Researcher: The surface our antibody Fv covers is an acidic, largely helical face of a tail assembly chaperone from Caudoviricetes, with exposed hydrophobic patches and flanking loops.

The target sequence is: MKITKVSALSGKTNEMDLDITEDRLLAWQNAADDDPNRFVQHAFPDLTDDEREFLITGVTQEEWDATFPPEEEDMDEADWVGR

The starting binder is: VH: EVQLVQSGAEVKKPGASVKVSCKASGYPIKLRSIYWVRQAPGQGLEWIGEISPLQDLRNFNEKFKSRATLTVDTSTSTAYLELSSLRSEDTAVYYCARMAFRAYWGQGTLVTVSS VL: DIQMTQSPSSLSASVGDRVTITCKASQNINKNLAWFQQKPGKAPKGLIRSISTLESGVPSRFSGSGSGTDFTLTISSLQPEDFATYYCQQSYGLHMTFGQGTKVEIK

Here is the predicted structure of the unmutated complex.
Amino acid sequence: MKITKVSALSGKTNEMDLDITEDRLLAWQNAADDDPNRFVQHAFPDLTDDEREFLITGVTQEEWDATFPPEEEDMDEADWVGR
Amino acid sequence: EVQLVQSGAEVKKPGASVKVSCKASGYPIKLRSIYWVRQAPGQGLEWIGEISPLQDLRNFNEKFKSRATLTVDTSTSTAYLELSSLRSEDTAVYYCARMAFRAYWGQGTLVTVSS
Amino acid sequence: DIQMTQSPSSLSASVGDRVTITCKASQNINKNLAWFQQKPGKAPKGLIRSISTLESGVPSRFSGSGSGTDFTLTISSLQPEDFATYYCQQSYGLHMTFGQGTKVEIK
Repeated sequence: MKITKVSALSGKTNEMDLDITEDRLLAWQNAADDDPNRFVQHAFPDLTDDEREFLITGVTQEEWDATFPPEEEDMDEADWVGR
Repeated sequence: EVQLVQSGAEVKKPGASVKVSCKASGYPIKLRSIYWVRQAPGQGLEWIGEISPLQDLRNFNEKFKSRATLTVDTSTSTAYLELSSLRSEDTAVYYCARMAFRAYWGQGTLVTVSS
Repeated sequence: DIQMTQSPSSLSASVGDRVTITCKASQNINKNLAWFQQKPGKAPKGLIRSISTLESGVPSRFSGSGSGTDFTLTISSLQPEDFATYYCQQSYGLHMTFGQGTKVEIK
């Protein structure tokens, strides 16, 4: 199912095709505090952590990496040996 | 850059409480769950719990549920773990972390519980 | 809770060796399995998530495989900087759990 969500990071609309049903999505969204379905890992055990993050925040890995690029290992090894 | 910076080492007596802070910088702390993990000397990693600031939702390892409190102060971008009724077996390095997309870990906070 | 069991608990290998570490879950955890590296005195570092997805910046000599309950971390050609303890971790259940760790020593 295609899920569209406003990113909590950028405010842009992102979408992702997730292997979930609308009924399950609504059950998760409407779950009471004491219902185990309140937890994304219980409601969607087959989703990855990145997909679960999208459901909660609307943030994708592409957006995260573009906003916060991974740090390269700096030249520590070269500095030790004099470059 | 995304960093998690934790408070300094603590020495406590049995029965006391400890409050460890974890300051997030480089990203809005509300965006992602903060996980708390500890490591006793010479031992492996043990998950304590998680807090989702966006959902206002907490999830605990049952072992710690009665003694652990997780909070986030979004105005200071700081997460807190408070652990009460300390025992000697609570001696460990306590880590905060965030996991999705890329794992980021705090540097760890040594808590020593001794009489 | 879902128990994660790693083997071996420790190993010694030479630079250039292929190293294989296994992780077994007490129940099916689908693809919700990650690997972490920890060097002495340091916080853990993420290596792999979702069984086989390398985190950005992780050298390609690291790879992950497996399914369901049986998972493997492979270092294709061990380097001196790979001396560390490695942990598997599941995020399938409500309660996150880690394997007990595998210490890799360089000869």

Modeller: All the complexes are models, and every binding outcome is predicted from them, not measured. Numbering runs sequentially along each chain. HC and LC mark the binder's heavy and light chains; residues without a prefix belong to the target.

Researcher: The first round is HC Phe101Leu + LC Asn30Arg. The CDR-H3 phenylalanine sits against Asp50, Glu53, Val59, Thr60, Gln61 and Trp64, and the CDR-L1 asparagine against Asp46. Summarise the consequence for binding.

Modeller: Enhanced binding is predicted, so this becomes the reference. HC Leu101 keeps those neighbours and adds a backbone hydrogen bond to Gln61, while LC Arg30 forms a salt bridge with Asp46. Either could explain the gain.

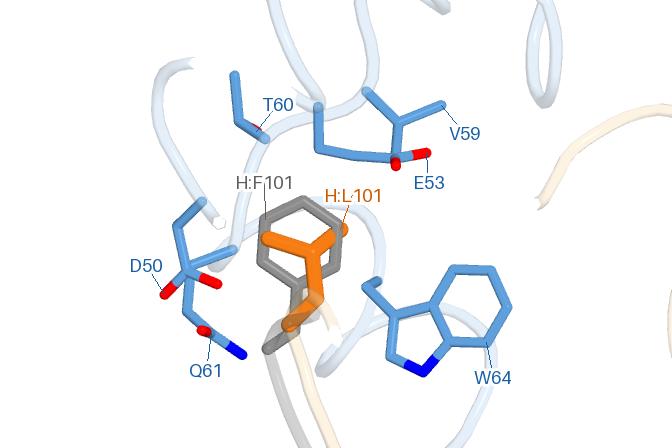
HC Phe101Leu among Asp50, Glu53, Val59, Thr60, Gln61 and Trp64, with the old side chain gray, the new one orange and target residues blue. Throughout, dashed lines are the polar contacts of just the one model drawn; the text counts only contacts that most of the models share.

Researcher: In CDR-L3, LC Tyr92 rests on Pro45. Does LC Tyr92Trp strengthen the hold?

Modeller: No, predicted binding gets weaker. Tryptophan keeps that contact and adds a hydrogen bond to the Pro45 backbone, so the contacts don't explain the loss. Its bulk may be awkward here.

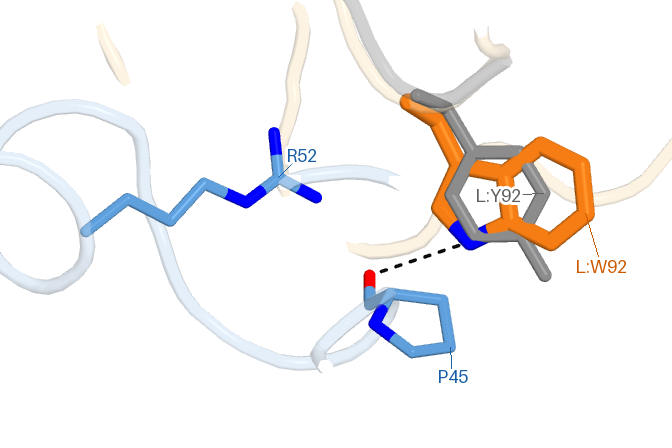
LC Tyr92Trp beside Pro45 and Arg52.

Researcher: HC Ala100, in CDR-H3, lies against Glu53. Predict the consequence of HC Ala100Asn for engagement.

Modeller: Probably weaker engagement. Asparagine still touches Glu53, but hydrogen bonds from HC Leu101 to Asp50 and from HC Tyr104 to Trp64 disappear. A larger side chain may unsettle the loop.

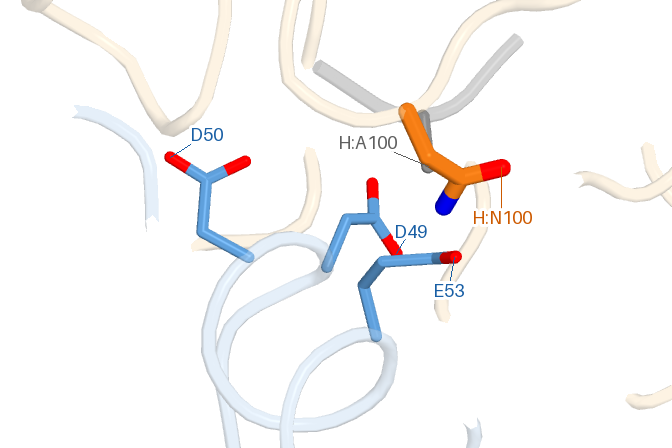
HC Ala100Asn near Asp49, Asp50 and Glu53.

Researcher: HC Arg32, in CDR-H1, touches Trp64 and forms a salt bridge with Glu53. What does HC Arg32Asp do?

Modeller: It enhances predicted binding and becomes the reference. Aspartate gives up both contacts and puts a negative charge near Glu53, so the contacts offer no explanation. Perhaps arginine is costly to accommodate there.

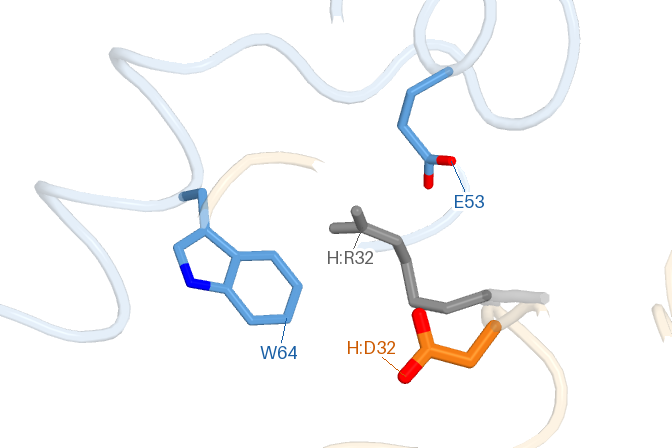
HC Arg32Asp with Glu53 and Trp64.

Researcher: Next is HC Leu101Pro + LC Asn32Tyr. The leucine fills the site between Asp50 and Trp64; the CDR-L1 asparagine hydrogen-bonds to Asp49 and the Leu47 backbone. Is the hold stronger?

Modeller: No, it is predicted to be far weaker. Tyrosine reaches Pro45, Leu47 and Arg52, but proline retains only Trp64, and LC Ser91 loses its hydrogen bonds to Asp49 and Arg52. Proline lacks a backbone NH and may distort CDR-H3, though either substitution could contribute.

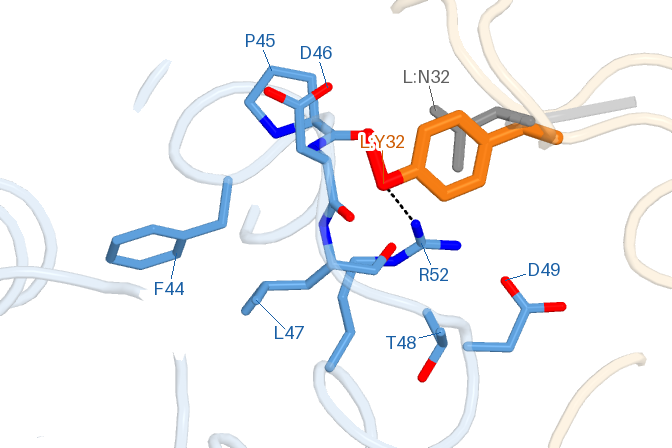
LC Asn32Tyr beside Pro45, Leu47, Asp49 and Arg52.

Researcher: LC Arg30 pairs with Asp46. What do you expect from LC Arg30Tyr?

Modeller: Probably weaker engagement. The ring lies against Pro45 and Asp46 but cannot form the salt bridge, suggesting that charge matters more than packing here.

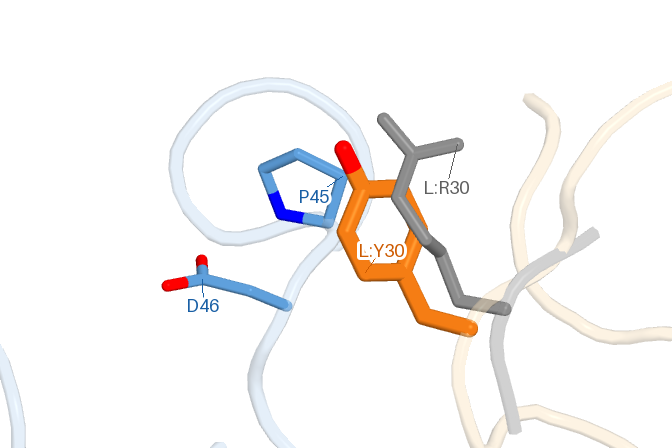
LC Arg30Tyr with Pro45 and Asp46.

Researcher: Summarise HC Lys30Arg + HC Asp32Arg + LC Asn32Tyr. The CDR-H1 lysine has no stable contact, the aspartate is near Glu53, and the asparagine bonds to Leu47 and Asp49.

Modeller: Reduced binding is predicted. HC Arg30 bonds to the Ala8 backbone, HC Arg32 regains Glu53 and Trp64, and LC Tyr32 bonds to Arg52. However, the binder shifts, and HC Val2 leaves Phe68 while HC Arg98 leaves Trp64. Restoring HC Arg32 may hurt, given the earlier round, but the effects are mixed together.

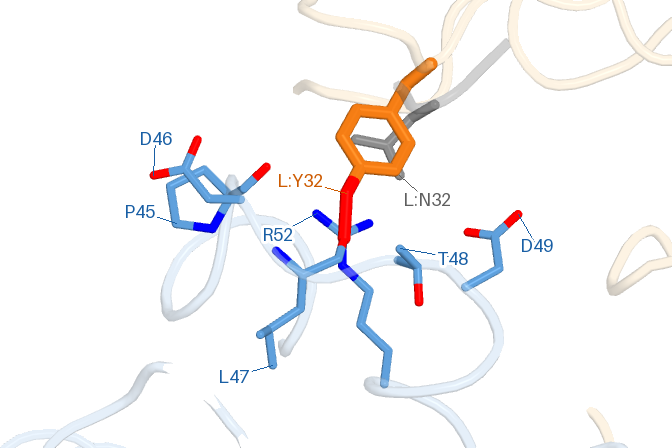
LC Asn32Tyr near Pro45, Leu47, Asp49 and Arg52.

Researcher: Take HC Lys30Arg + HC Tyr104Met + LC Tyr92Ser. The lysine makes no lasting contact, the CDR-H3 tyrosine leans on Trp64, and the LC tyrosine on Pro45. Does binding strengthen?

Modeller: Yes, in the prediction, and all three enter the reference. Arginine grazes Ala8, serine grazes Gln41, and methionine has no consistent partner. Elsewhere, HC Leu57 gains Asp33, HC Ala100 gains Asp49, and LC Asn32 bonds to the Pro45 backbone. Shedding two rings may let the loops settle, but no single substitution can be credited.

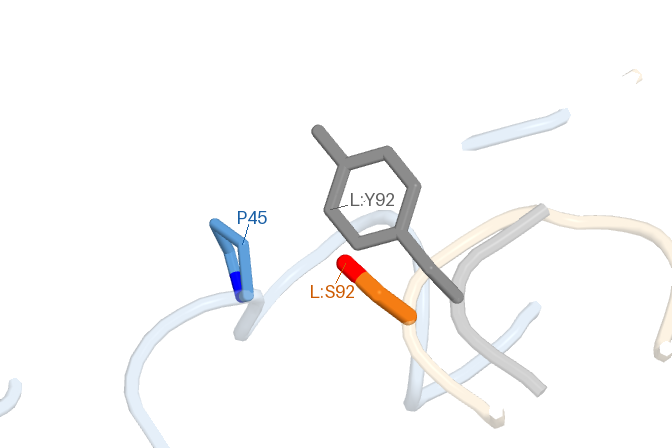
LC Tyr92Ser beside Pro45.

Researcher: HC Ala100 now contacts Asp49 and Glu53, and LC Ser92 brushes Gln41. Predict the consequence of HC Ala100Leu + LC Ser92Ala.

Modeller: Probably weaker engagement. Both keep their neighbours, but HC Leu101 loses its backbone bond to Asp50, as it does with HC Asn100. That points to crowding, although the LC substitution may share responsibility.

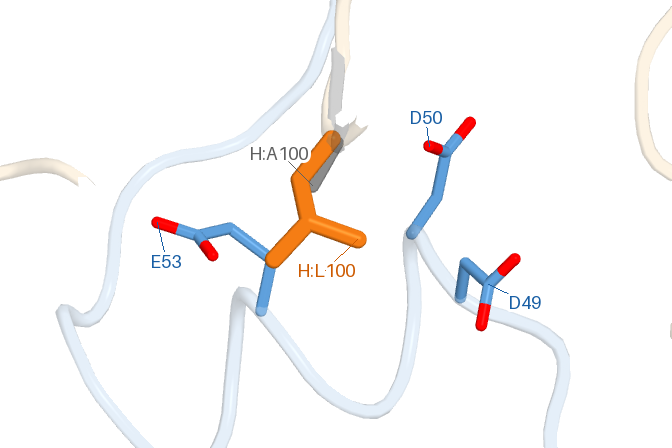
HC Ala100Leu near Asp49, Asp50 and Glu53.

Researcher: LC Arg30 touches Pro45 and bridges to Asp46. What follows from LC Arg30Lys?

Modeller: Essentially unaltered binding is predicted, and the reference keeps arginine. Lysine packs less but preserves the salt bridge, so either positive side chain seems sufficient.

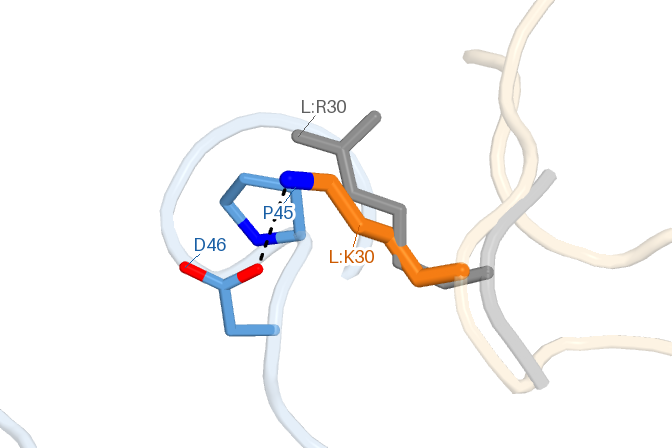
LC Arg30Lys with Pro45 and Asp46.

Researcher: Consider HC Pro28Arg + HC Leu101Met + LC Leu94Val. The CDR-H1 proline skims Phe68, HC Leu101 occupies its site beside Val59, and the CDR-L3 leucine contacts Phe39 and Gln41. Is the hold tighter?

Modeller: No, modelled binding gets much weaker. Arginine only brushes Ala8, methionine loses Val59 and the backbone bond to Gln61, and valine trades its partners for His42. Poorer hydrophobic packing at two sites is a plausible cause.

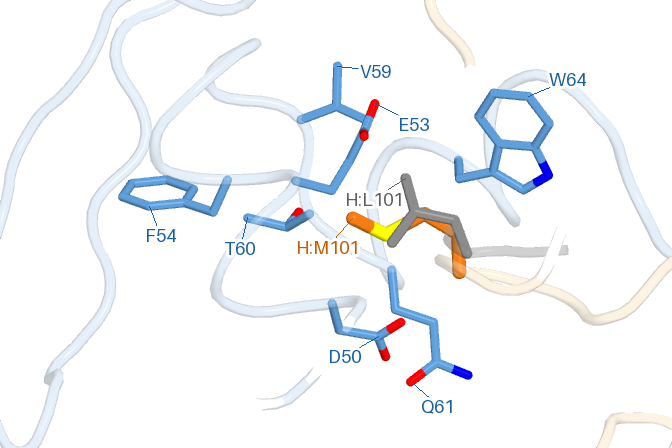
HC Leu101Met among Asp50, Glu53, Val59, Thr60, Gln61 and Trp64.

Researcher: HC Asp56, in CDR-H2, only grazes Asp33. What would HC Asp56Ser do?

Modeller: Probably no real change in engagement, so aspartate stays. Serine and HC Gln55 gain backbone hydrogen bonds with Arg38, while contacts with Asp33, Asp49 and Arg52 are lost elsewhere. These may cancel out.

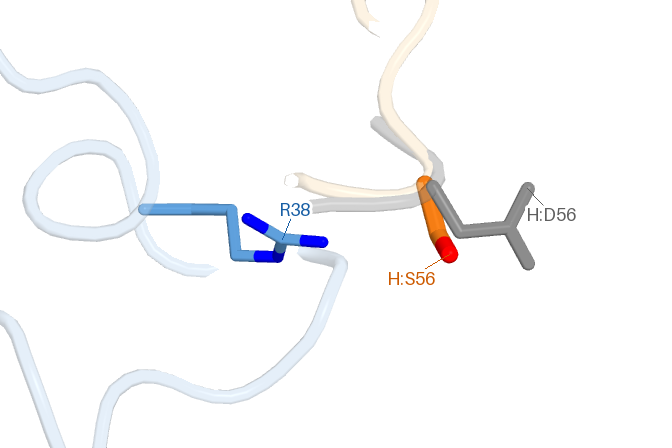
HC Asp56Ser beside Arg38.

Researcher: Summarise HC Asn59His + HC Arg98Tyr. The CDR-H2 asparagine rests on Phe39, and the CDR-H3 arginine on Trp64.

Modeller: Greatly reduced binding is predicted. Both contacts survive and tyrosine bonds to Glu53, but HC Leu101 loses Thr60 and its bond to Asp50. Removing a positive charge near this acidic face, or disturbing CDR-H3, could be responsible; the histidine's share is unknown.

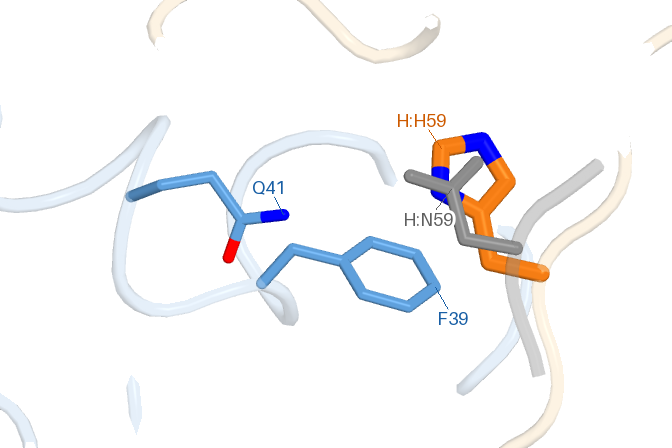
HC Asn59His near Phe39 and Gln41.

Researcher: Now HC Leu101Phe + HC Arg102Asp + LC Ser92Tyr. The leucine's backbone bonds to Asp50 and Gln61, its arginine neighbour engages Trp64, Asp65 and Phe68, and the serine skims Gln41. Does binding strengthen?

Modeller: No, it is expected to weaken. Phenylalanine packs similarly but lacks both backbone bonds, and tyrosine returns to Pro45. Aspartate replaces a salt bridge to Asp65 with like charges, a likely cost that this combination cannot isolate.

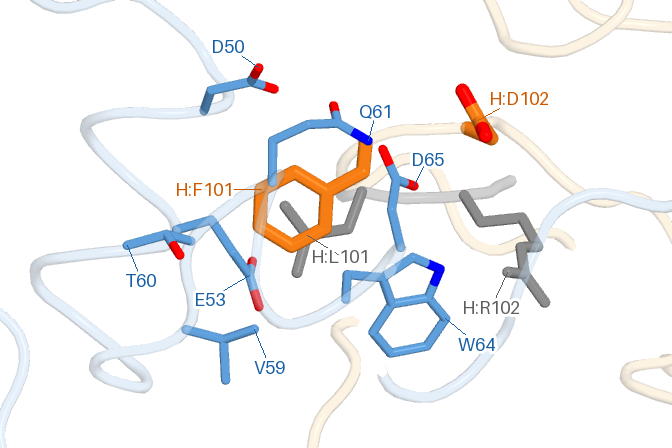
HC Leu101Phe + HC Arg102Asp with Asp50, Glu53, Gln61, Trp64 and Asp65.

Researcher: LC Gly93, in CDR-L3, makes slight contact with Gln41. Predict the consequence of LC Gly93Leu.

Modeller: Probably weaker engagement. Leucine finds no stable partner, and LC Ser91 loses its bond to Asp49. The loop may depend on glycine's backbone freedom.

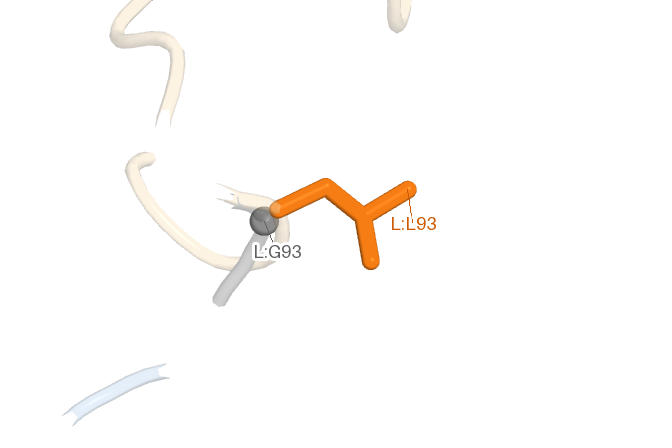
LC Gly93Leu, with no target residue close enough to draw.

Researcher: What about HC Arg58Leu + HC Leu101Thr? The CDR-H2 arginine brushes Phe39, and the leucine spans Asp50 to Trp64.

Modeller: Sharply reduced binding is predicted. HC Leu58 still just reaches Phe39. Threonine keeps both backbone bonds and adds a hydrogen bond to Glu53, but packs only against Gln61 and Trp64. It probably underfills the site, though losing the arginine may also matter.

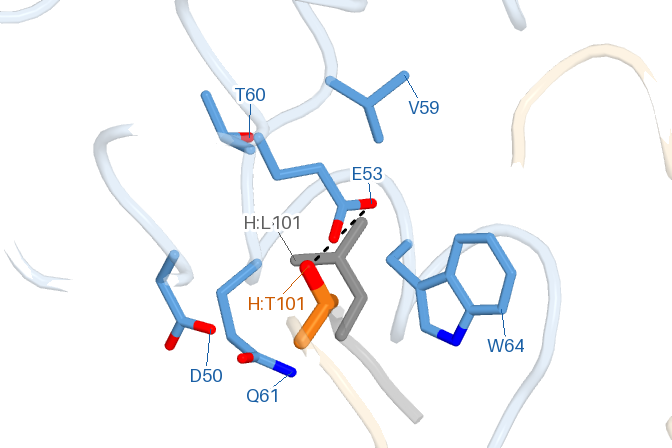
HC Leu101Thr among Asp50, Glu53, Val59, Thr60, Gln61 and Trp64.

Researcher: Which design is best overall?

Modeller: The round eight reference, predicted to bind far better than the start, with a confidently modelled interface. It carries HC Lys30Arg + HC Arg32Asp + HC Phe101Leu + HC Tyr104Met + LC Asn30Arg + LC Tyr92Ser.

Its sequence is: VH: EVQLVQSGAEVKKPGASVKVSCKASGYPIRLDSIYWVRQAPGQGLEWIGEISPLQDLRNFNEKFKSRATLTVDTSTSTAYLELSSLRSEDTAVYYCARMALRAMWGQGTLVTVSS VL: DIQMTQSPSSLSASVGDRVTITCKASQNIRKNLAWFQQKPGKAPKGLIRSISTLESGVPSRFSGSGSGTDFTLTISSLQPEDFATYYCQQSSGLHMTFGQGTKVEIK

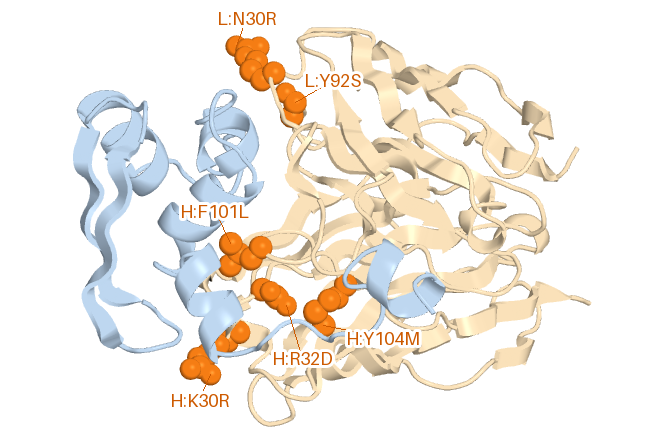
The final complex, with the target pale blue, the binder pale orange and side chains that differ from the start as orange spheres.

Researcher: So what does this target want from a binder?

Modeller: The predictions favor a well-seated CDR-H3, with a small residue at HC 100 and leucine at HC 101 filling the site around Val59 and Trp64, although that leucine is never assessed alone. The best design flanks them with HC Arg98 on Trp64 and HC Arg102 paired with Asp65. Its hydrophobic HC Tyr27, HC Leu31, HC Leu54, HC Leu57 and LC Leu94 cover Phe68, Leu9, Ile56 and Phe39.

They favor positive charge in specific places: arginine or lysine at LC 30 faces Asp46, and LC Arg49 pairs with Asp50 in the best design, yet aspartate beats arginine at HC 32. In CDR-L3 they lean towards serine at LC 92 and glycine at LC 93. They discourage bulk at those two positions and at HC 100, proline or a short polar residue at HC 101, and added hydrogen bonds that come at the expense of central packing.